# A nanobody on the helical face of a gene transfer agent protein

The surface this nanobody covers is built from helices and the loops that follow them. Glycines leave stretches of helical backbone exposed, nonpolar side chains lie between them, and glutamines and charged residues line the rim. It belongs to the target, a gene transfer agent family protein from Hyphomicrobiales.

Target sequence: MANKNRGEVSFEASGKMWTMKVGTSAMCEIEAATGKSIAEVGQALGDQKTATITLLRAVFWGALQDQHEGTTLKEAGSLMDEVGVQRVGELIGEAFQLAFPQKTAGASDPRKATAA

Starting nanobody: EVQLLESGGGEVQPGGSLRLSCAASGFTIGDYAMSWYRQAPGKQREWVSTIFSVFLTLRAESVKGRFTISRDNAKNTLYLQMSSLRAEDTAVYYCAKLKGPSLLGPNREERVDYWGQGTLVTVKP

Folding the sequences together gives this model.
Amino acid sequence: MANKNRGEVSFEASGKMWTMKVGTSAMCEIEAATGKSIAEVGQALGDQKTATITLLRAVFWGALQDQHEGTTLKEAGSLMDEVGVQRVGELIGEAFQLAFPQKTAGASDPRKATAA
Amino acid sequence: EVQLLESGGGEVQPGGSLRLSCAASGFTIGDYAMSWYRQAPGKQREWVSTIFSVFLTLRAESVKGRFTISRDNAKNTLYLQMSSLRAEDTAVYYCAKLKGPSLLGPNREERVDYWGQGTLVTVKP
């Protein structure tokens, strides 16, 4: 089962649970597979003109390597066929959101010097 | 020349639904990441959801499963479909155009290029 505190996102396919993580190892695999830095990947995925299926598969594949080492790009593509490209995109987005620190609006109290 | 005009806010009972709209002008909405934010009285403005493409949307955990961001490029309009509304969803909702498409920190307000004027959503107790 995925643990969001560890940056994990899970999904069910082919009768089992799969776990994705955009950790350091996954980022290295994604950079090697795409020829882009992780910052460039993040930008390319967010831009409708560059968010290609090939890019989505490479990122999806890379995110699977931490818990599912040995999964091939072809197998990742087959999982995408089963899960659906839209759901894969959402899973990738969740994994990136967990992997990169984000400001938590309510964590420390909503008002400071800039009280509304 | 960029303008964002929100509409569709109003009063709704708990468990109800609303669809917010944001009509954009001065740019092509499909070329940019777009977000919804909200601000409850006395609280900091908080990120709700971002759409990058039809394949890639993000959302705050508090709205997961209840709110869906979408856009209609032919109408140059962003939407937020809200369902299962709760009292804590009461806020002014703002449409936002982001400066760039990056997935690295998309919910940071410093990434916002232009804000709409907001539309009030009130969920009665």

Everything said here about binding, structures and outcomes alike, comes from computational prediction and not from measurement. Residues are numbered sequentially along each chain, without an antibody numbering scheme. Each trial makes one mutation in the current lead, the best-ranked design up to that point, and is compared with it.

## The CDR1 and CDR2 side of the interface

The first trial changes Val54 to Pro in CDR2, and the variant ranks about the same as the starting design. Valine only grazes target Gln86, whereas proline rests against target Gln48. Exchanging one rim contact for another brings no evident advantage, and Val54 stays.

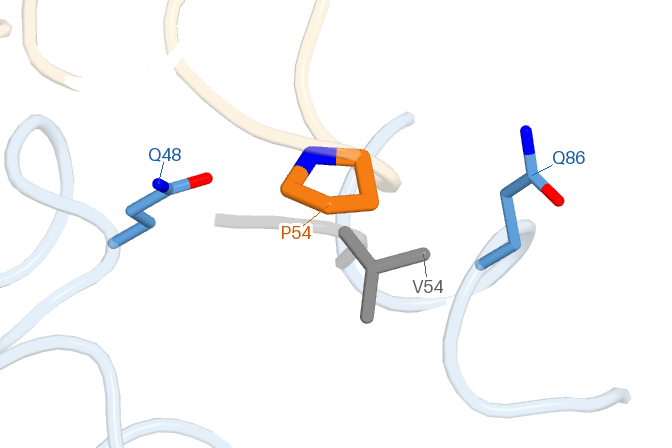
Val54 to Pro near target Gln48 and Gln86, with the old side chain in gray, the new one in orange and target residues in blue. Throughout, dashed lines are the polar contacts of just the one model drawn; the text counts only contacts that most of the models share.

Gly30 to Arg, in CDR1, makes no appreciable difference to the prediction. Both residues have only a glancing contact with target Gln48. The position seems to have room for a long, charged side chain but no partner for it, and the current lead keeps its glycine.

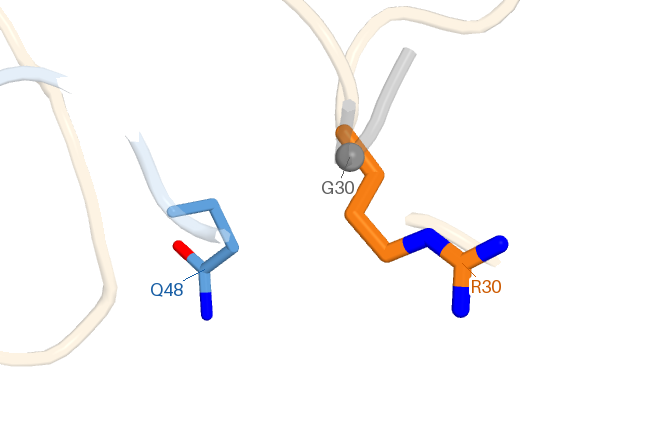
Gly30 to Arg, beside target Gln48.

With Phe52 to Ser, in CDR2, the design ranks far worse. The phenyl ring lies on target Gly46, where the absence of a side chain lets a flat group approach the backbone. With serine, the nanobody cannot be placed reliably on the target. A small hydroxyl side chain probably cannot replace the ring's broad cover, and Phe52 is retained.

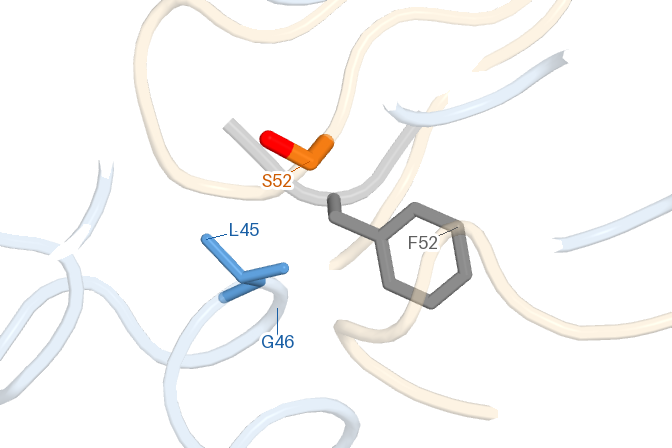
Phe52 to Ser, with target Leu45 and Gly46.

Phe55 to Leu, in the same loop, comes out level with the current lead. Phenylalanine meets target Leu56 and Val85, while leucine keeps only the Val85 contact. A smaller hydrophobic group appears sufficient for this nonpolar patch, but it offers no gain and is not adopted.

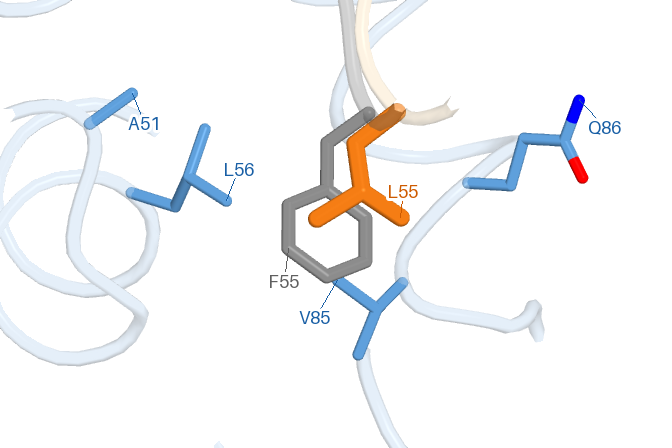
Phe55 to Leu, among target Ala51, Leu56, Val85 and Gln86.

## Around target Gln43 and Gly93

Changing Ser102 to Glu in CDR3 leaves the ranking essentially where it was. Serine brushes target Gly42 and Gln43, and glutamate finds no lasting partner. The nanobody shifts on the surface, and its Phe55 picks up target Ala51. These small changes may offset one another, and the starting design remains the current lead.

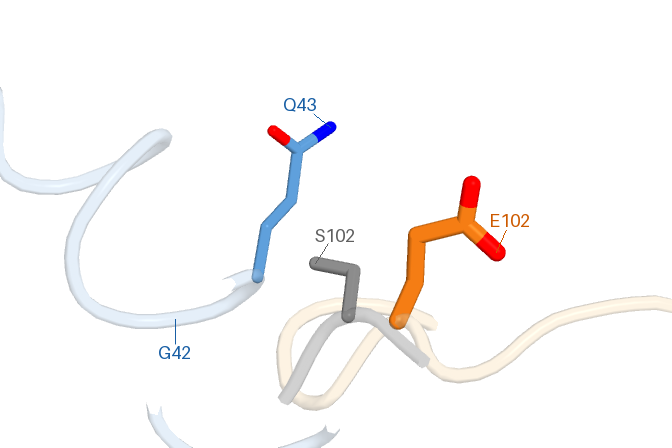
Ser102 to Glu, near target Gly42 and Gln43.

Leu58 to Gln, in CDR2, comes out ahead in the prediction. Leucine simply rests on target Gly93. Glutamine preserves that contact, forms a hydrogen bond to the Gly93 backbone and also lies against target Gln97. The pose adjusts, so that binder Leu56 reaches target Ile92 and binder Arg59 makes a backbone hydrogen bond to Gln97. An amide plausibly suits this spot because the backbone exposed at a glycine offers polar atoms that leucine can cover but cannot bond to. Gln58 is carried forward.

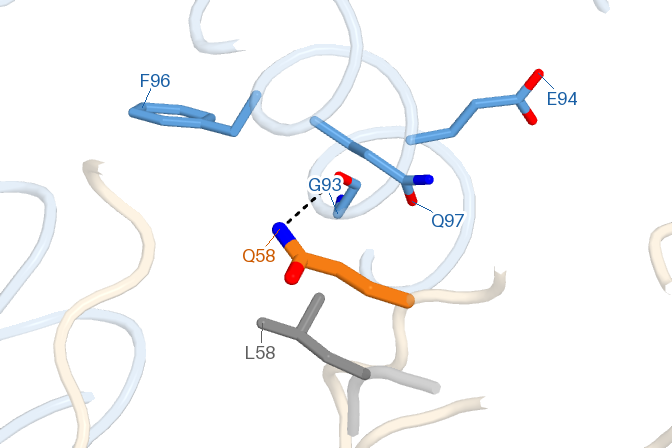
Leu58 to Gln, with target Gly93, Glu94, Phe96 and Gln97.

In CDR3, Pro101 to Phe brings a predicted gain. Both side chains sit against target Gln43, Gly46 and Asp47, so the identity of the partners does not explain the result. The larger, flatter ring may cover the surface around Gly46 more fully, or the loop may settle more easily without proline's constraint. Phe101 joins Gln58 in the current lead.

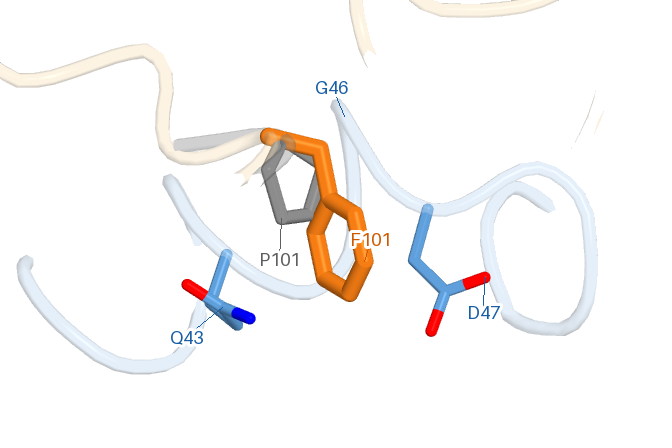
Pro101 to Phe, against target Gln43, Gly46 and Asp47.

The next trial, Arg59 to Tyr in CDR2, produces a large predicted loss. Arginine lies against target Glu90, an acidic neighbor suited to its positive charge, and makes the backbone hydrogen bond to Gln97. Tyrosine gives up both and only skims Gln97. Elsewhere, binder Val54 gains a backbone hydrogen bond to target Gln48 and binder Phe55 meets target Ala51, but these apparently do not compensate. Arg59 stays.

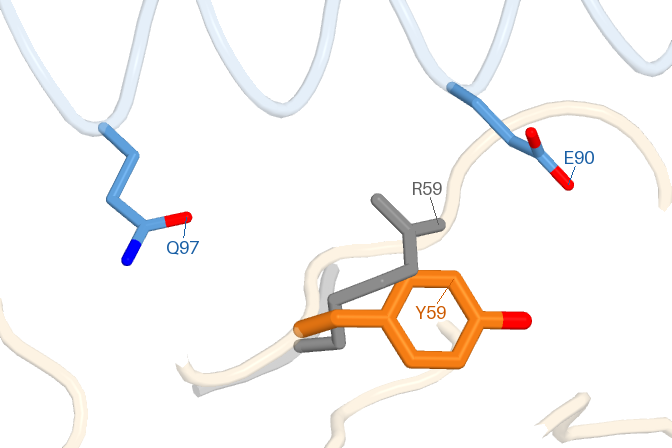
Arg59 to Tyr, with target Glu90 and Gln97.

## Polar positions in CDR3

Asn107 to Ile ranks worse than the current lead and is set aside. Asparagine is only marginally in contact with target Gln102, whereas the isoleucine variant makes a backbone hydrogen bond to it. The contacts therefore do not account for the loss, and they show that an added hydrogen bond need not improve a design.

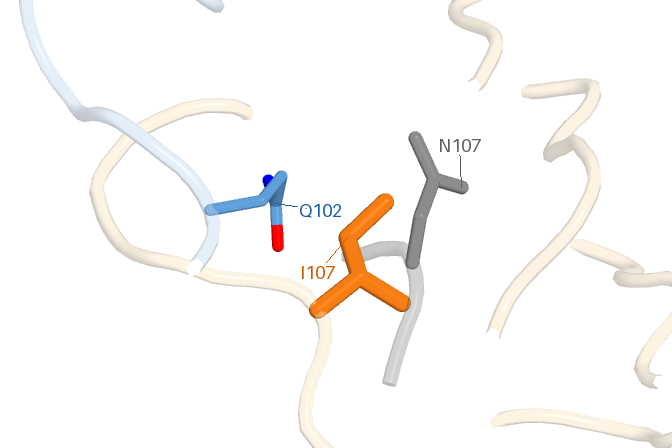
Asn107 to Ile, beside target Gln102.

Mutating Ser102 to His puts the design far behind in the prediction. In the current lead, serine sits against target Gln43. Histidine holds no consistent contact, and its neighbor, binder Leu103, loses a backbone-to-backbone hydrogen bond with target Gly42. Glutamate was tolerated here in the starting design, so size alone is an unlikely cause. The ring may instead disturb the way the loop meets the helix. Ser102 is kept.

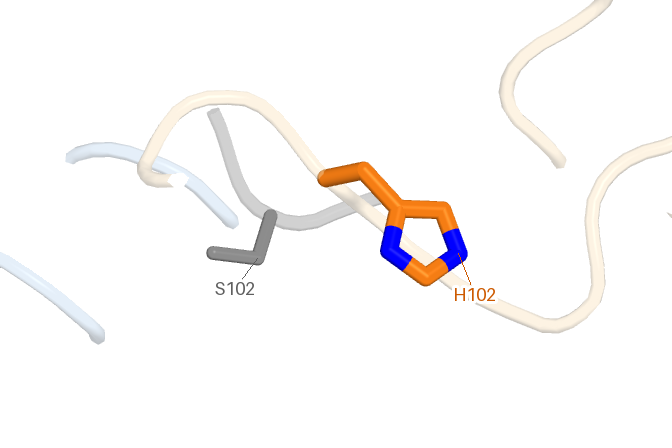
Ser102 to His, with the old binder laid onto the new pose and no target residue close enough to be drawn.

Asn107 to Gln gives a predicted loss. The amide is preserved on a side chain longer by one methylene, yet even the faint contact with target Gln102 is no longer maintained. So small a change in contacts explains little. Since isoleucine also falls behind, asparagine may suit the shape of the loop itself, and it remains in place.

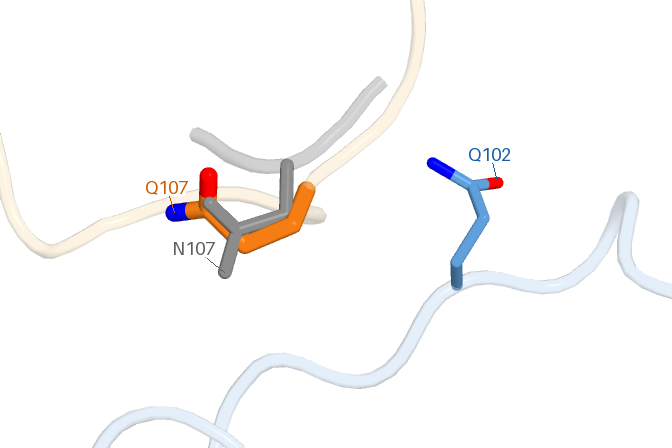
Asn107 to Gln, near target Gln102.

## CDR2 against the target helices

Phe55 to Asn ranks far worse. In the current lead, the ring nestles among target Ile53, Leu56 and Val85, and with asparagine the prediction settles on no dependable arrangement of the complex. Given that leucine was tolerated earlier, the requirement seems to be hydrophobic character more than aromaticity. An amide here would have to shed water without finding hydrogen-bond partners among those side chains. Phe55 is retained.

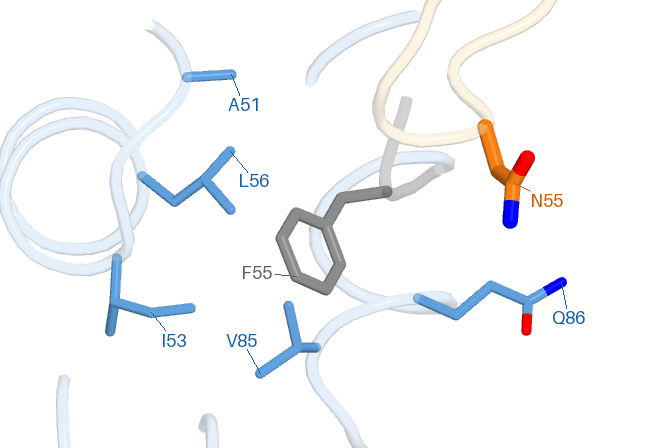
Phe55 to Asn, among target Ala51, Ile53, Leu56, Val85 and Gln86.

Changing binder Leu56 to Ile makes the design rank better. Leucine touches target Leu45 and Ile92, and isoleucine holds both while adding Gly89. Moving the branch closer to the backbone may fit the shallow space over that glycine more closely. Binder Asn107 also settles against target Gln102, which suggests that the effect extends beyond CDR2. Ile56 enters the current lead.

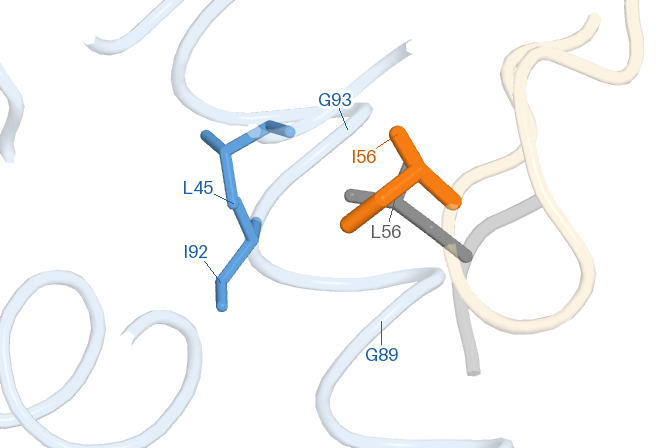
Binder Leu56 to Ile, with target Leu45, Gly89, Ile92 and Gly93.

Gln58 to Tyr comes out behind in the prediction. Tyrosine still covers target Gly93 and Gln97, but the hydrogen bond to the Gly93 backbone is gone, while a new one appears between binder Arg71 and target Gln48. Leucine and tyrosine both lack the Gly93 bond and both rank below glutamine, which points to that bond as the likely advantage. Gln58 stays.

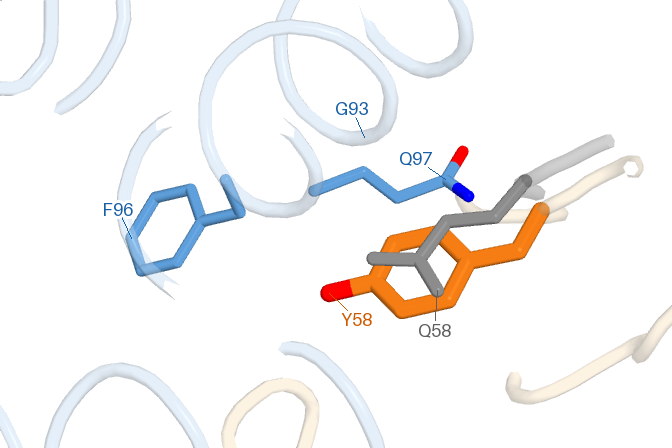
Gln58 to Tyr, with target Gly93, Phe96 and Gln97.

## CDR3 over target Phe96 and the adjoining loop

Leu103 to Ile yields a predicted gain. Either residue makes the backbone-to-backbone hydrogen bond with target Gly42 and fits against Gly42, Leu45 and Phe96. Nearby, binder Phe101 loses touch with target Gln43, and binder Leu104 with target Ala39, so the contacts offer no clear reason for the gain. One possibility is that a β-branched residue steadies the backbone in its hydrogen-bonded shape. Ile103 is carried forward.

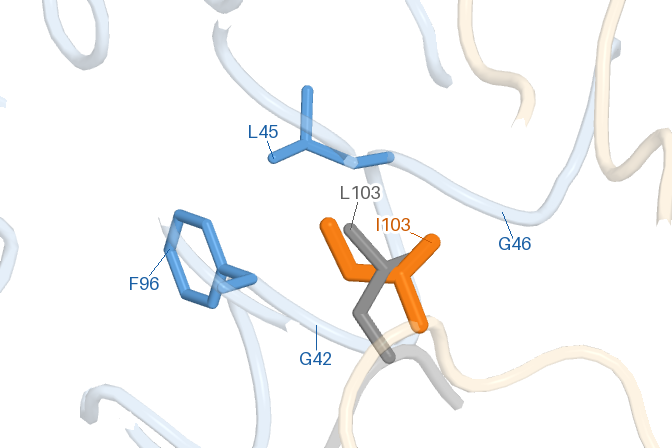
Leu103 to Ile, with target Gly42, Leu45, Gly46 and Phe96.

At the adjacent position, Leu104 to Phe falls far behind the current lead. Leucine lies against target Gly42, Phe96 and Phe100, and phenylalanine reaches Ile38 and Ala39 as well. Wider contact need not mean a better fit: the rigid ring may crowd a space that leucine already fills. Leu104 is kept.

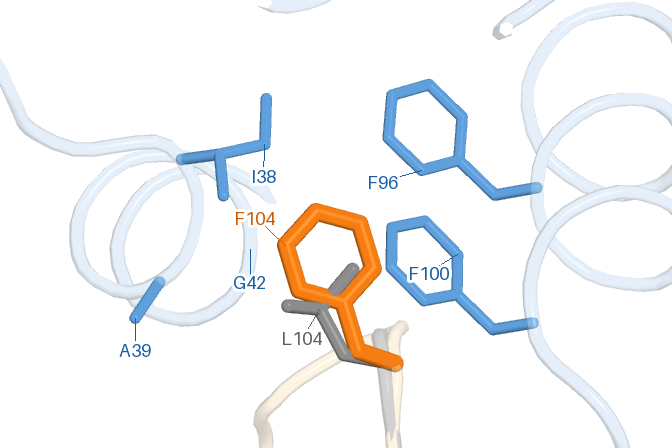
Leu104 to Phe, among target Ile38, Ala39, Gly42, Phe96 and Phe100.

With Arg108 to Asn, the ranking is about the same. Arginine donates a hydrogen bond to the backbone of target Lys103, a residue that asparagine scarcely reaches. This bond to a peripheral loop probably contributes little, perhaps because water competes for it. The current lead keeps Arg108.

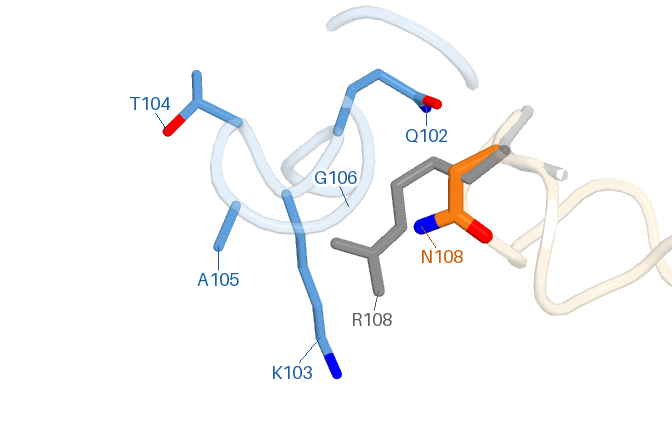
Arg108 to Asn, beside the target stretch from Gln102 to Gly106.

## The interface as a whole

The best design overall combines Leu58 to Gln, Pro101 to Phe, Leu56 to Ile and Leu103 to Ile. It ranks far better than the starting nanobody, and its interface is predicted with confidence.

Final nanobody: EVQLLESGGGEVQPGGSLRLSCAASGFTIGDYAMSWYRQAPGKQREWVSTIFSVFITQRAESVKGRFTISRDNAKNTLYLQMSSLRAEDTAVYYCAKLKGFSILGPNREERVDYWGQGTLVTVKP

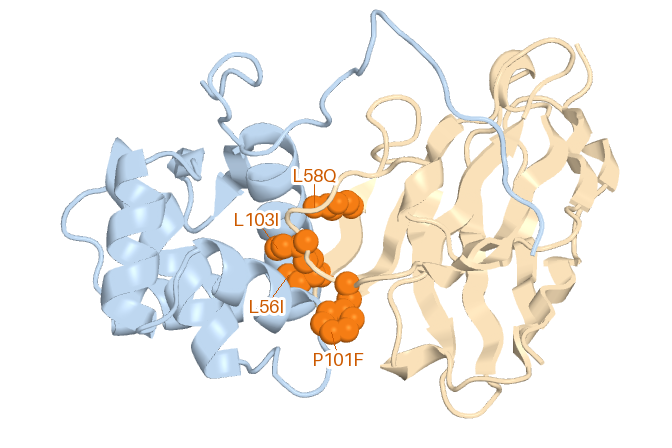
The whole final complex, with the target in pale blue, the binder in pale orange and the side chains that differ from the start as orange spheres.

The predictions favor a binder that covers this target's helices with closely fitted nonpolar groups from CDR2 and CDR3. That means phenyl rings at binder positions 52 and 101 over target Gly46, and a hydrophobic residue, Phe or Leu, at 55 beside target Val85. Shape matters among the aliphatic residues, with isoleucine preferred to leucine at 56 and 103, and leucine strongly preferred to phenylalanine at 104.

The favored polar contacts involve backbone atoms: binder Gln58 bonds to target Gly93, binder Arg59 to target Gln97, and binder Ile103 to target Gly42. Asparagine is the best of the residues tried at binder position 107, while 30, 54 and 108 are indifferent to the substitution tried at each.

The changes to avoid, according to the predictions, are small polar residues at 52 or 55, tyrosine at 58 or 59, histidine at 102 and the bulk of a phenyl ring at 104.